User: How does this nanobody sit on its target, an EthD family reductase from Streptomyces apricus?
Target: MIKMVMTLKRREGMTHDEFTHYQRNVHRPLLMSIPEAEQYIRRFVVSYPVPVPNCPEPDYDSVVETWFDTMDDLNALLFSENFLKTVDPDHKNFVDLNSFGSIISEEEVVIGADLTG
Starting nanobody: DVQLVESGGGLVQPGGSLRLSCAASGRTSSIYLMGWFRQAPGKEREFVVAINWSGQTADAVSLEGRFTISRDNAKNTVYLQINSLRPEDTAVYYCASTNGIPLIISEFSVNADYWGQGTLVTVSS

Folding the sequences together gives this model.
Amino acid sequence: MIKMVMTLKRREGMTHDEFTHYQRNVHRPLLMSIPEAEQYIRRFVVSYPVPVPNCPEPDYDSVVETWFDTMDDLNALLFSENFLKTVDPDHKNFVDLNSFGSIISEEEVVIGADLTG
Amino acid sequence: DVQLVESGGGLVQPGGSLRLSCAASGRTSSIYLMGWFRQAPGKEREFVVAINWSGQTADAVSLEGRFTISRDNAKNTVYLQINSLRPEDTAVYYCASTNGIPLIISEFSVNADYWGQGTLVTVSS
């Protein structure tokens, strides 16, 4: 099991609220609409910053975490025709491509392995 | 570090074919994605095609499948096969690579870690 972690900053000309609206209502449904998403994604989580008193504004507008069984499954999604033609290019509509960051990671749960909500 | 060297550009007639090469050297085991971009006179650099370490490919839809990428892992080289050449294919062709997964595969030039110097392809009119 591997996890791709991405940090996303809104493109120039967007507010944070416009970015979160676009990601929730346009980009996320677009990703969920292709069959390869259901086939390869095991878990998909998006985190949005909350205001913290006396702290600087964060450097990014969301963190996206996507779990896959293997790197082959990750690549099967990213290089699928449906992803390349629809989901992949849609990132230009809301993301600053110069501020993108990512890692591929293995998750080690130290506390909370049995969280039930 | 990675160094990329393109070769194989030249003058060709319309309808002809050409094969470009990009030889990678240095820390080539760190490469996730290699690909080709082109820049025609007076235009922005544009994506042509890319290949990942497992041989999966992505190509620009507007190029109608005339551009095929392949790799030779033993030589650390990727190739661009260009078929049915047209005058509008005249451009400097650049090889690029990234060690990380880009956000947009067709826009990986934004996140490319290494670039070649380019090779000129001229298609006579």

Reply: Structures here, and every gain or loss in binding, are computed rather than measured. Numbering runs sequentially along each chain, not by an antibody scheme.

The nanobody's CDR1 and CDR2 gather around the target's helical residues Met71, Asn75 and Phe79. In CDR3, Ile101 and Leu103 reach hydrophobic strand residues, Ile104 and Ile105 lie by the target's Asp88, and Glu107 pairs with its Lys92. Each step mutates the nanobody and is compared with the reference, the best design so far.

User: Does the I105R variant bind more tightly than the starting design?

Reply: No, far less tightly, by prediction. Ile105 in CDR3 rests against the target's Leu78, Phe79 and Leu84. Arginine keeps the backbone hydrogen bond to Asp88 but loses Leu78 and Phe79, suggesting that a charged side chain suits this greasy patch poorly.

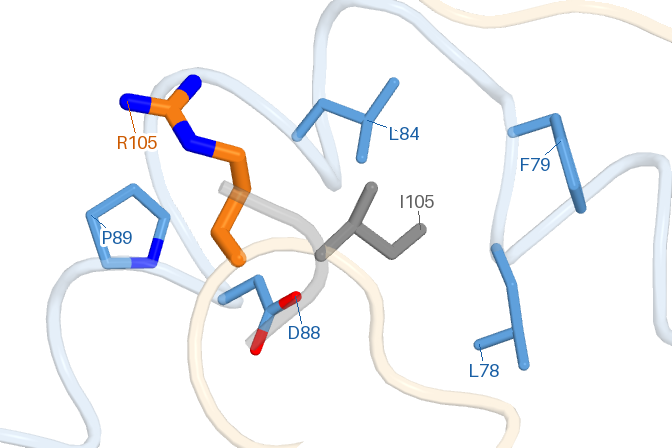
I105R near the target's Leu78, Phe79, Leu84 and Asp88, with the old side chain gray, the new one orange and target residues blue. In every panel, a dashed line is a polar contact in that particular model; the text goes by what most predictions agree on, which may be fewer bonds.

User: How does N52T+Q56N+S106T alter recognition of the target?

Reply: Predicted recognition improves, and this becomes the reference. In CDR2, Thr52 keeps the contact with the target's Phe79, and the shorter Asn56 still reaches Asn75 and Phe79. CDR3's position 106 shifts from grazing Asp88 to grazing Leu84. The nanobody's Tyr32 also gains the target's Met71, and Leu103 gains Leu97. The fit may be snugger, but no single mutation can take the credit.

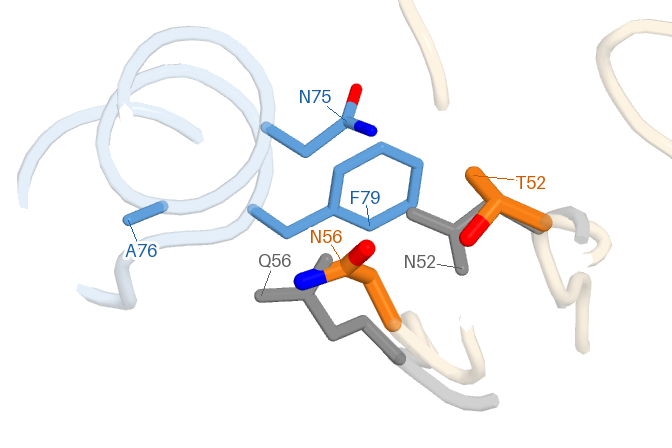
Q56N and N52T beside the target's Asn75, Ala76 and Phe79.

User: How does N56G look for binding?

Reply: Very poor; modelled binding deteriorates sharply. Asn56 lies against the target's Asn75 and Phe79, whereas glycine only brushes Phe79. Removing the side chain probably sacrifices useful contact and may loosen CDR2.

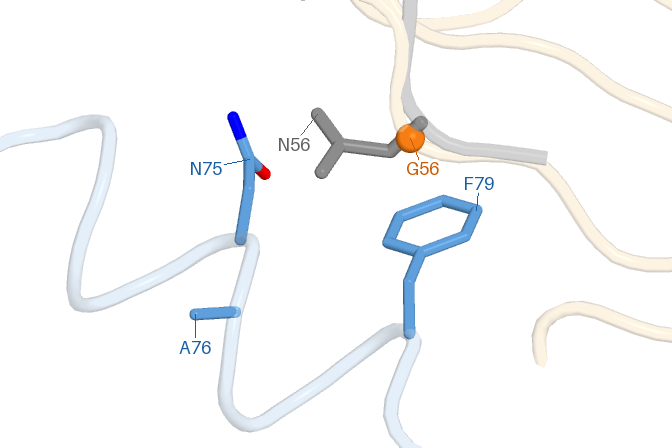
N56G beside the target's Asn75 and Phe79.

User: Should L103Q+I105L go into affinity maturation?

Reply: No; it is expected to undermine binding severely. In the reference, Leu103 nestles among the target's His91, Val95, Leu97 and Phe100, while Ile105 meets Phe79 and Leu84. The variant cannot be placed reliably. A polar amide in hydrophobic surroundings is a plausible cause, though leucine's different branching could also matter.

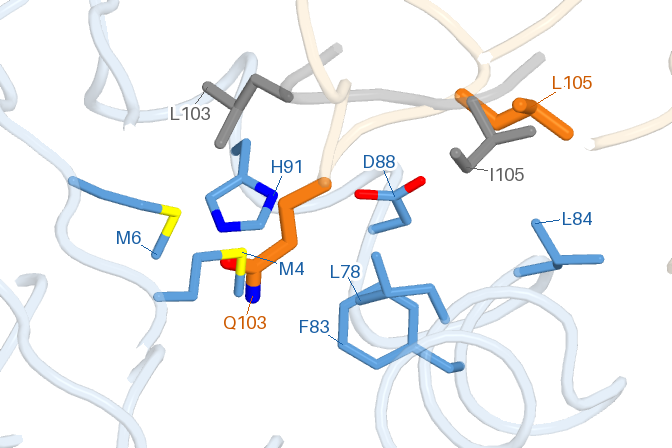
L103Q+I105L laid onto the earlier design's pose, near the target's Met6, Leu78, Leu84 and His91.

User: Does the L33P variant hold on more tightly?

Reply: Seemingly not; its predicted grip loosens drastically. Leu33 in CDR1 leans on the target's Phe79, and with proline no dependable pose emerges. Proline has less reach and no backbone NH, so it may disturb both that contact and the nanobody's local structure.

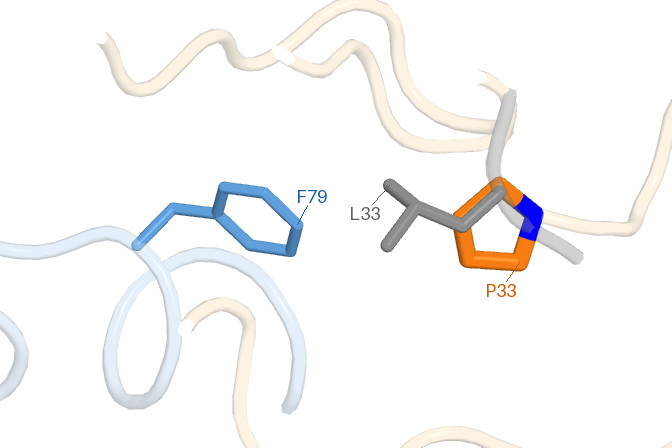
L33P laid onto the earlier design's pose, beside the target's Phe79.

User: Does I104V+N111Q bind more tightly than the reference?

Reply: Yes, more tightly in the prediction, so both CDR3 mutations carry forward. The nanobody's Ile104 touches the target's Asp88, His91, Lys92 and Leu97; the smaller valine keeps Leu97 and makes a backbone hydrogen bond to Asp88. Gln111 gives up asparagine's hydrogen bond to the Leu97 backbone and only skims Leu97 and Phe100. These contacts do not readily explain the gain.

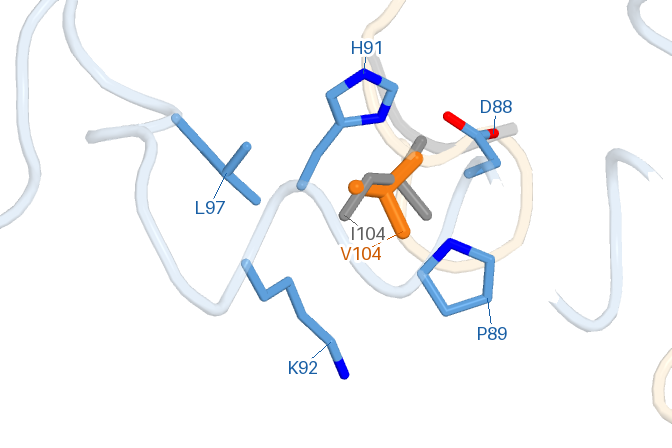
I104V among the target's Asp88, His91, Lys92 and Leu97.

User: How does S54K+L103S alter recognition?

Reply: Computed recognition worsens greatly. Lys54 in CDR2 turns a faint contact with the target's Asp72 into a salt bridge. Ser103 hydrogen-bonds through its backbone to His91 and still touches Phe100, but loses leucine's contacts with Val95 and Leu97. The lost hydrophobic bulk probably outweighs the new polar bonds, although neither mutation is tested alone.

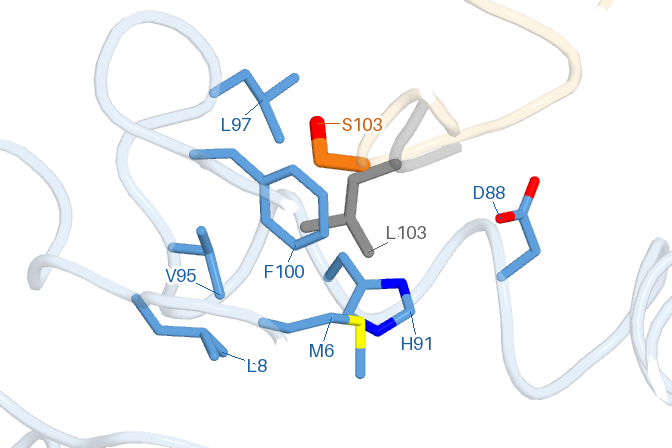
L103S among the target's His91, Val95, Leu97 and Phe100.

User: How does L33P+N56R+V110P look for binding?

Reply: Very poor; predicted binding falls steeply, with no trustworthy pose. The replaced residues touch the target's Phe79 (Leu33), Asn75 and Phe79 (Asn56), and Leu97 (Val110, in CDR3). L33P does similar damage alone, so this says little about the other mutations.

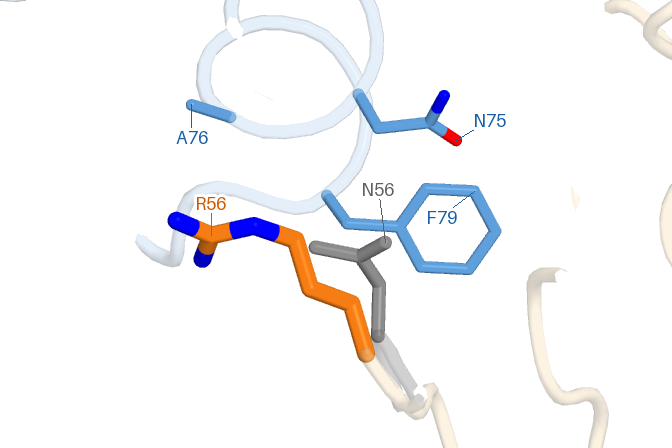
N56R beside the target's Asn75 and Phe79.

User: Should N56D+P102L+Q111H go into affinity maturation?

Reply: No; it seems to undermine computed binding badly. Asp56 keeps the target's Phe79 but loses Asn75, and Leu102 in CDR3 grazes Phe100 just as proline does. His111 settles against Leu97 and Phe100 and hydrogen-bonds to the Leu97 backbone. However, the nanobody's Leu103, Ile105 and Val110 lose Val95, Leu78 and Leu97 respectively, so a local gain may come at the expense of the wider loop's fit.

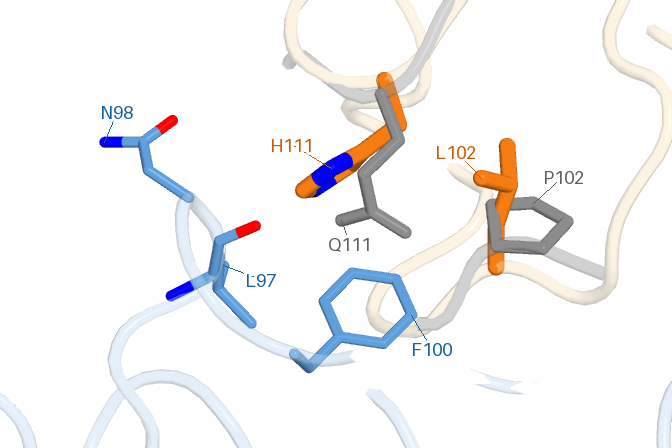
Q111H and P102L near the target's Leu97, Asn98 and Phe100.

User: Does the E107D variant hold on more tightly?

Reply: Seemingly yes, by prediction, and it becomes the reference. Aspartate preserves glutamate's salt bridge with the target's Lys92 using a shorter side chain, which may draw CDR3 into a better position. The nanobody's Leu103 gains the target's Leu8 and a backbone hydrogen bond to His91, while Val104 gains Lys92 but loses its backbone bond to Asp88.

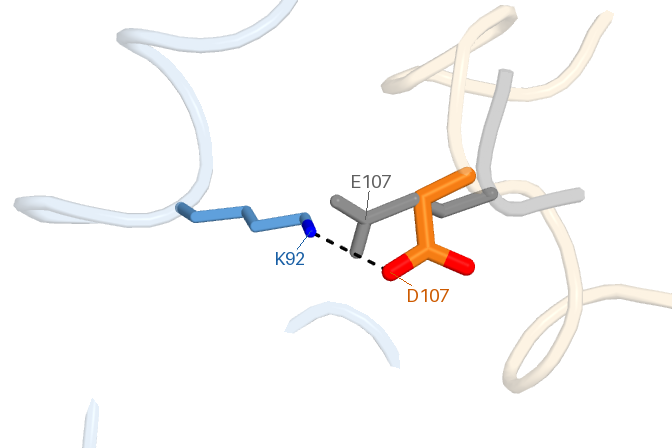
E107D beside the target's Lys92.

User: Does L33F bind more tightly than the reference?

Reply: No, it is predicted to bind less tightly. Phenylalanine meets the target's Phe79 as leucine does, but the nanobody's Ile101 trades Leu74 for Leu78, and Val104 loses Asp88. The larger ring may nudge CDR3 out of place.

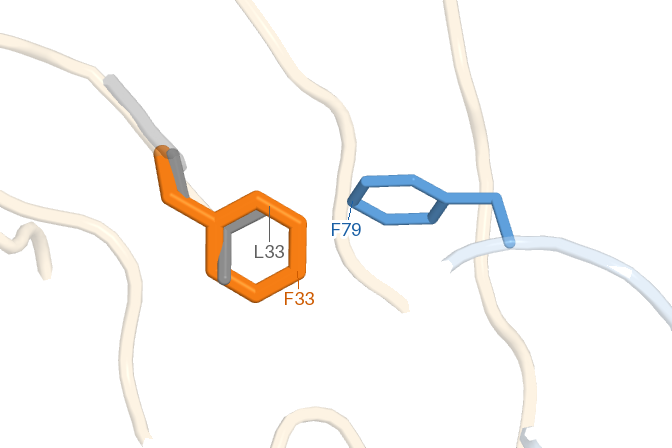
L33F beside the target's Phe79.

User: How does Y32L alter recognition?

Reply: Modelled recognition worsens. Tyr32 in CDR1 lies against the target's Met71 and hydrogen-bonds to Asn75. Leucine, shorter and without a hydroxyl, makes no lasting contact. The nanobody's Ile101 also loses the target's Leu74 and Ile104, so tyrosine may help to seat CDR3.

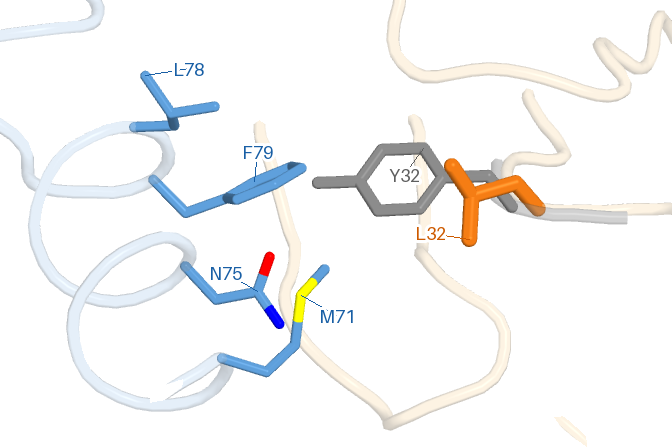
Y32L near the target's Met71, Asn75 and Phe79.

User: How does L33K+T57I+T106S look for binding?

Reply: Very poor; expected binding drops heavily, and the pose is uncertain. In the reference, Leu33 touches the target's Phe79, Thr57 in CDR2 skims Phe79 and Leu84, and Thr106 now rests on Leu84 and hydrogen-bonds to Asp88. A charge beside Phe79 and the loss of threonine's methyl group are both possible causes.

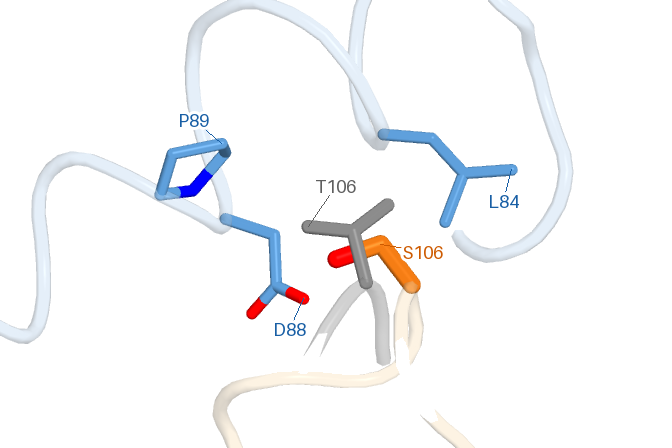
T106S near the target's Leu84, Asp88 and Pro89.

User: Should A58Y go into affinity maturation?

Reply: No; it is predicted to weaken binding greatly. Tyrosine at this CDR2 position touches the target's Phe79 and Leu84, as alanine does. Yet the nanobody's Leu103 loses Leu8 and its hydrogen bond to His91. The ring probably needs more room than there is, shifting the interface.

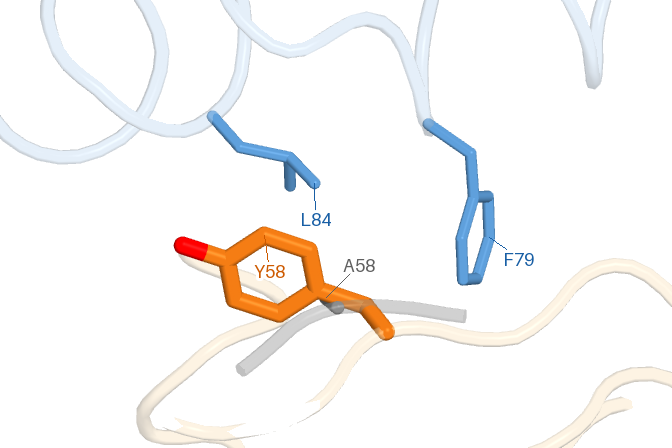
A58Y beside the target's Phe79 and Leu84.

User: Does the P102L variant hold on more tightly?

Reply: Seemingly not; its computed grip is much looser. Pro102 only brushes the target's Phe100. Leucine reaches Leu78, but the neighbouring Leu103 loses Leu8 and its bond to His91, and Val104 loses Asp88. Proline's value probably lies in shaping CDR3, which could also help explain the result for N56D+P102L+Q111H.

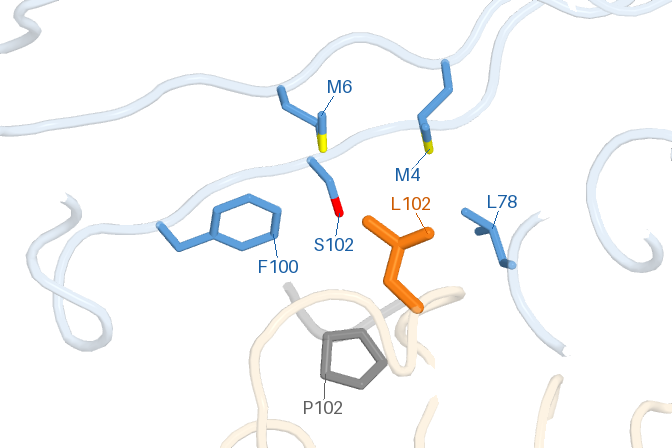
P102L near the target's Met4, Met6, Leu78 and Phe100.

User: Does Y32H+D107L+V110L bind more tightly than the reference?

Reply: No, far less tightly by prediction, and no convincing pose is found. The mutations alter Tyr32, which meets the target's Met71 and Asn75, Asp107, which pairs with Lys92, and Val110, which touches Leu97 and Asn98. Leucine cannot form the salt bridge, but the blame cannot be assigned to it alone.

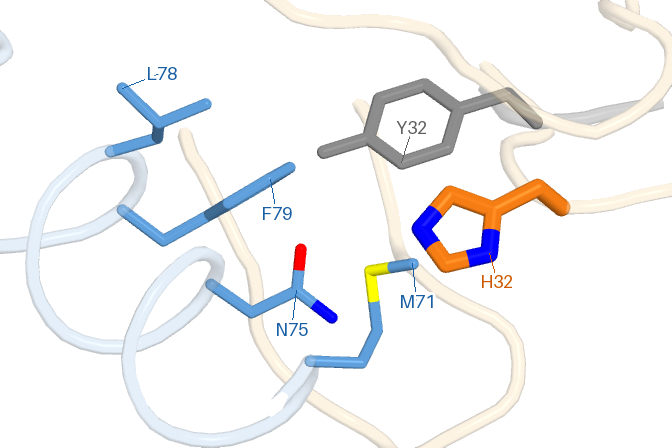
Y32H near the target's Met71, Asn75 and Phe79.

User: How does Y32Q+T57I+T106N alter recognition?

Reply: Predicted recognition worsens. Gln32 fails to keep tyrosine's contacts with the target's Met71 and Asn75, while Ile57 remains as peripheral as threonine. Asn106 exchanges threonine's hydrogen bonds to Asp88 for one to the Leu84 backbone. The nanobody's Ile101 loses the target's Leu74 and Ile104, as with Y32L, which suggests the missing tyrosine contributes.

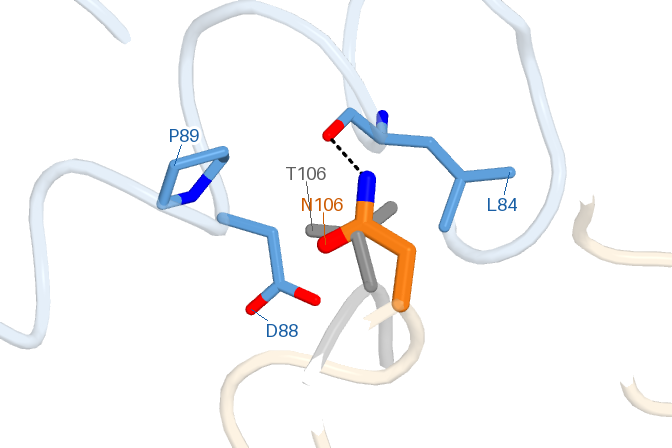
T106N near the target's Leu84, Asp88 and Pro89.

User: How does S54L+I105N look for binding?

Reply: Very poor; modelled binding deteriorates markedly. Ser54 only grazes the target's Asn75, whereas leucine reaches Asp72. Asn105 retains Phe79 and the backbone bond to Asp88 but loses Leu78 and Leu84. Together with I105R, this suggests that the patch needs a nonpolar partner, though S54L may share the blame.

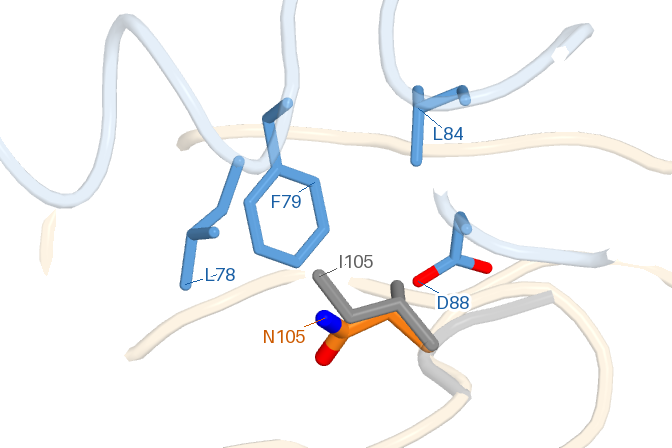
I105N near the target's Leu78, Phe79, Leu84 and Asp88.

User: Which design comes out best overall?

Reply: The one carrying N52T+Q56N+I104V+S106T+E107D+N111Q. It is predicted to bind far better than the starting design, and its interface is modelled with confidence.
Final nanobody: DVQLVESGGGLVQPGGSLRLSCAASGRTSSIYLMGWFRQAPGKEREFVVAITWSGNTADAVSLEGRFTISRDNAKNTVYLQINSLRPEDTAVYYCASTNGIPLVITDFSVQADYWGQGTLVTVSS

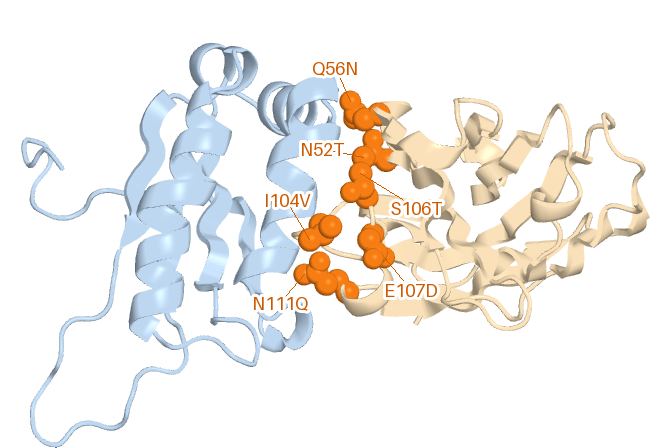
The final complex, with the target pale blue, the nanobody pale orange and side chains that differ from the start as orange spheres.

User: What does this target want from a binder?

Reply: The predictions favor a hydrophobic CDR3 core: Ile101 against the target's Met4, Leu74 and Ile104, Leu103 among Leu8, His91, Val95, Leu97 and Phe100, and Ile105 against Leu78, Phe79 and Leu84. Pro102 appears to hold that loop in shape. At its edges, they favor a short acid, Asp107, for the target's Lys92, and Thr106 hydrogen-bonding to Asp88.

In the other loops, they favor Tyr32 for the target's Met71 and Asn75, and modest side chains around Phe79: Leu33, Thr52, Asn56 and Ala58. Thr52, Asn56, Val104, Thr106 and Gln111 arrive in combinations, so their individual benefits remain uncertain.

The predictions argue against polar or charged residues at the nanobody's positions 103 and 105, aromatic bulk at 33 and 58, proline at 33, glycine at 56, and replacing Tyr32 or Pro102. Conservative changes that preserve the hydrophobic core fare best, and a new contact seems to offer little if that core is disturbed.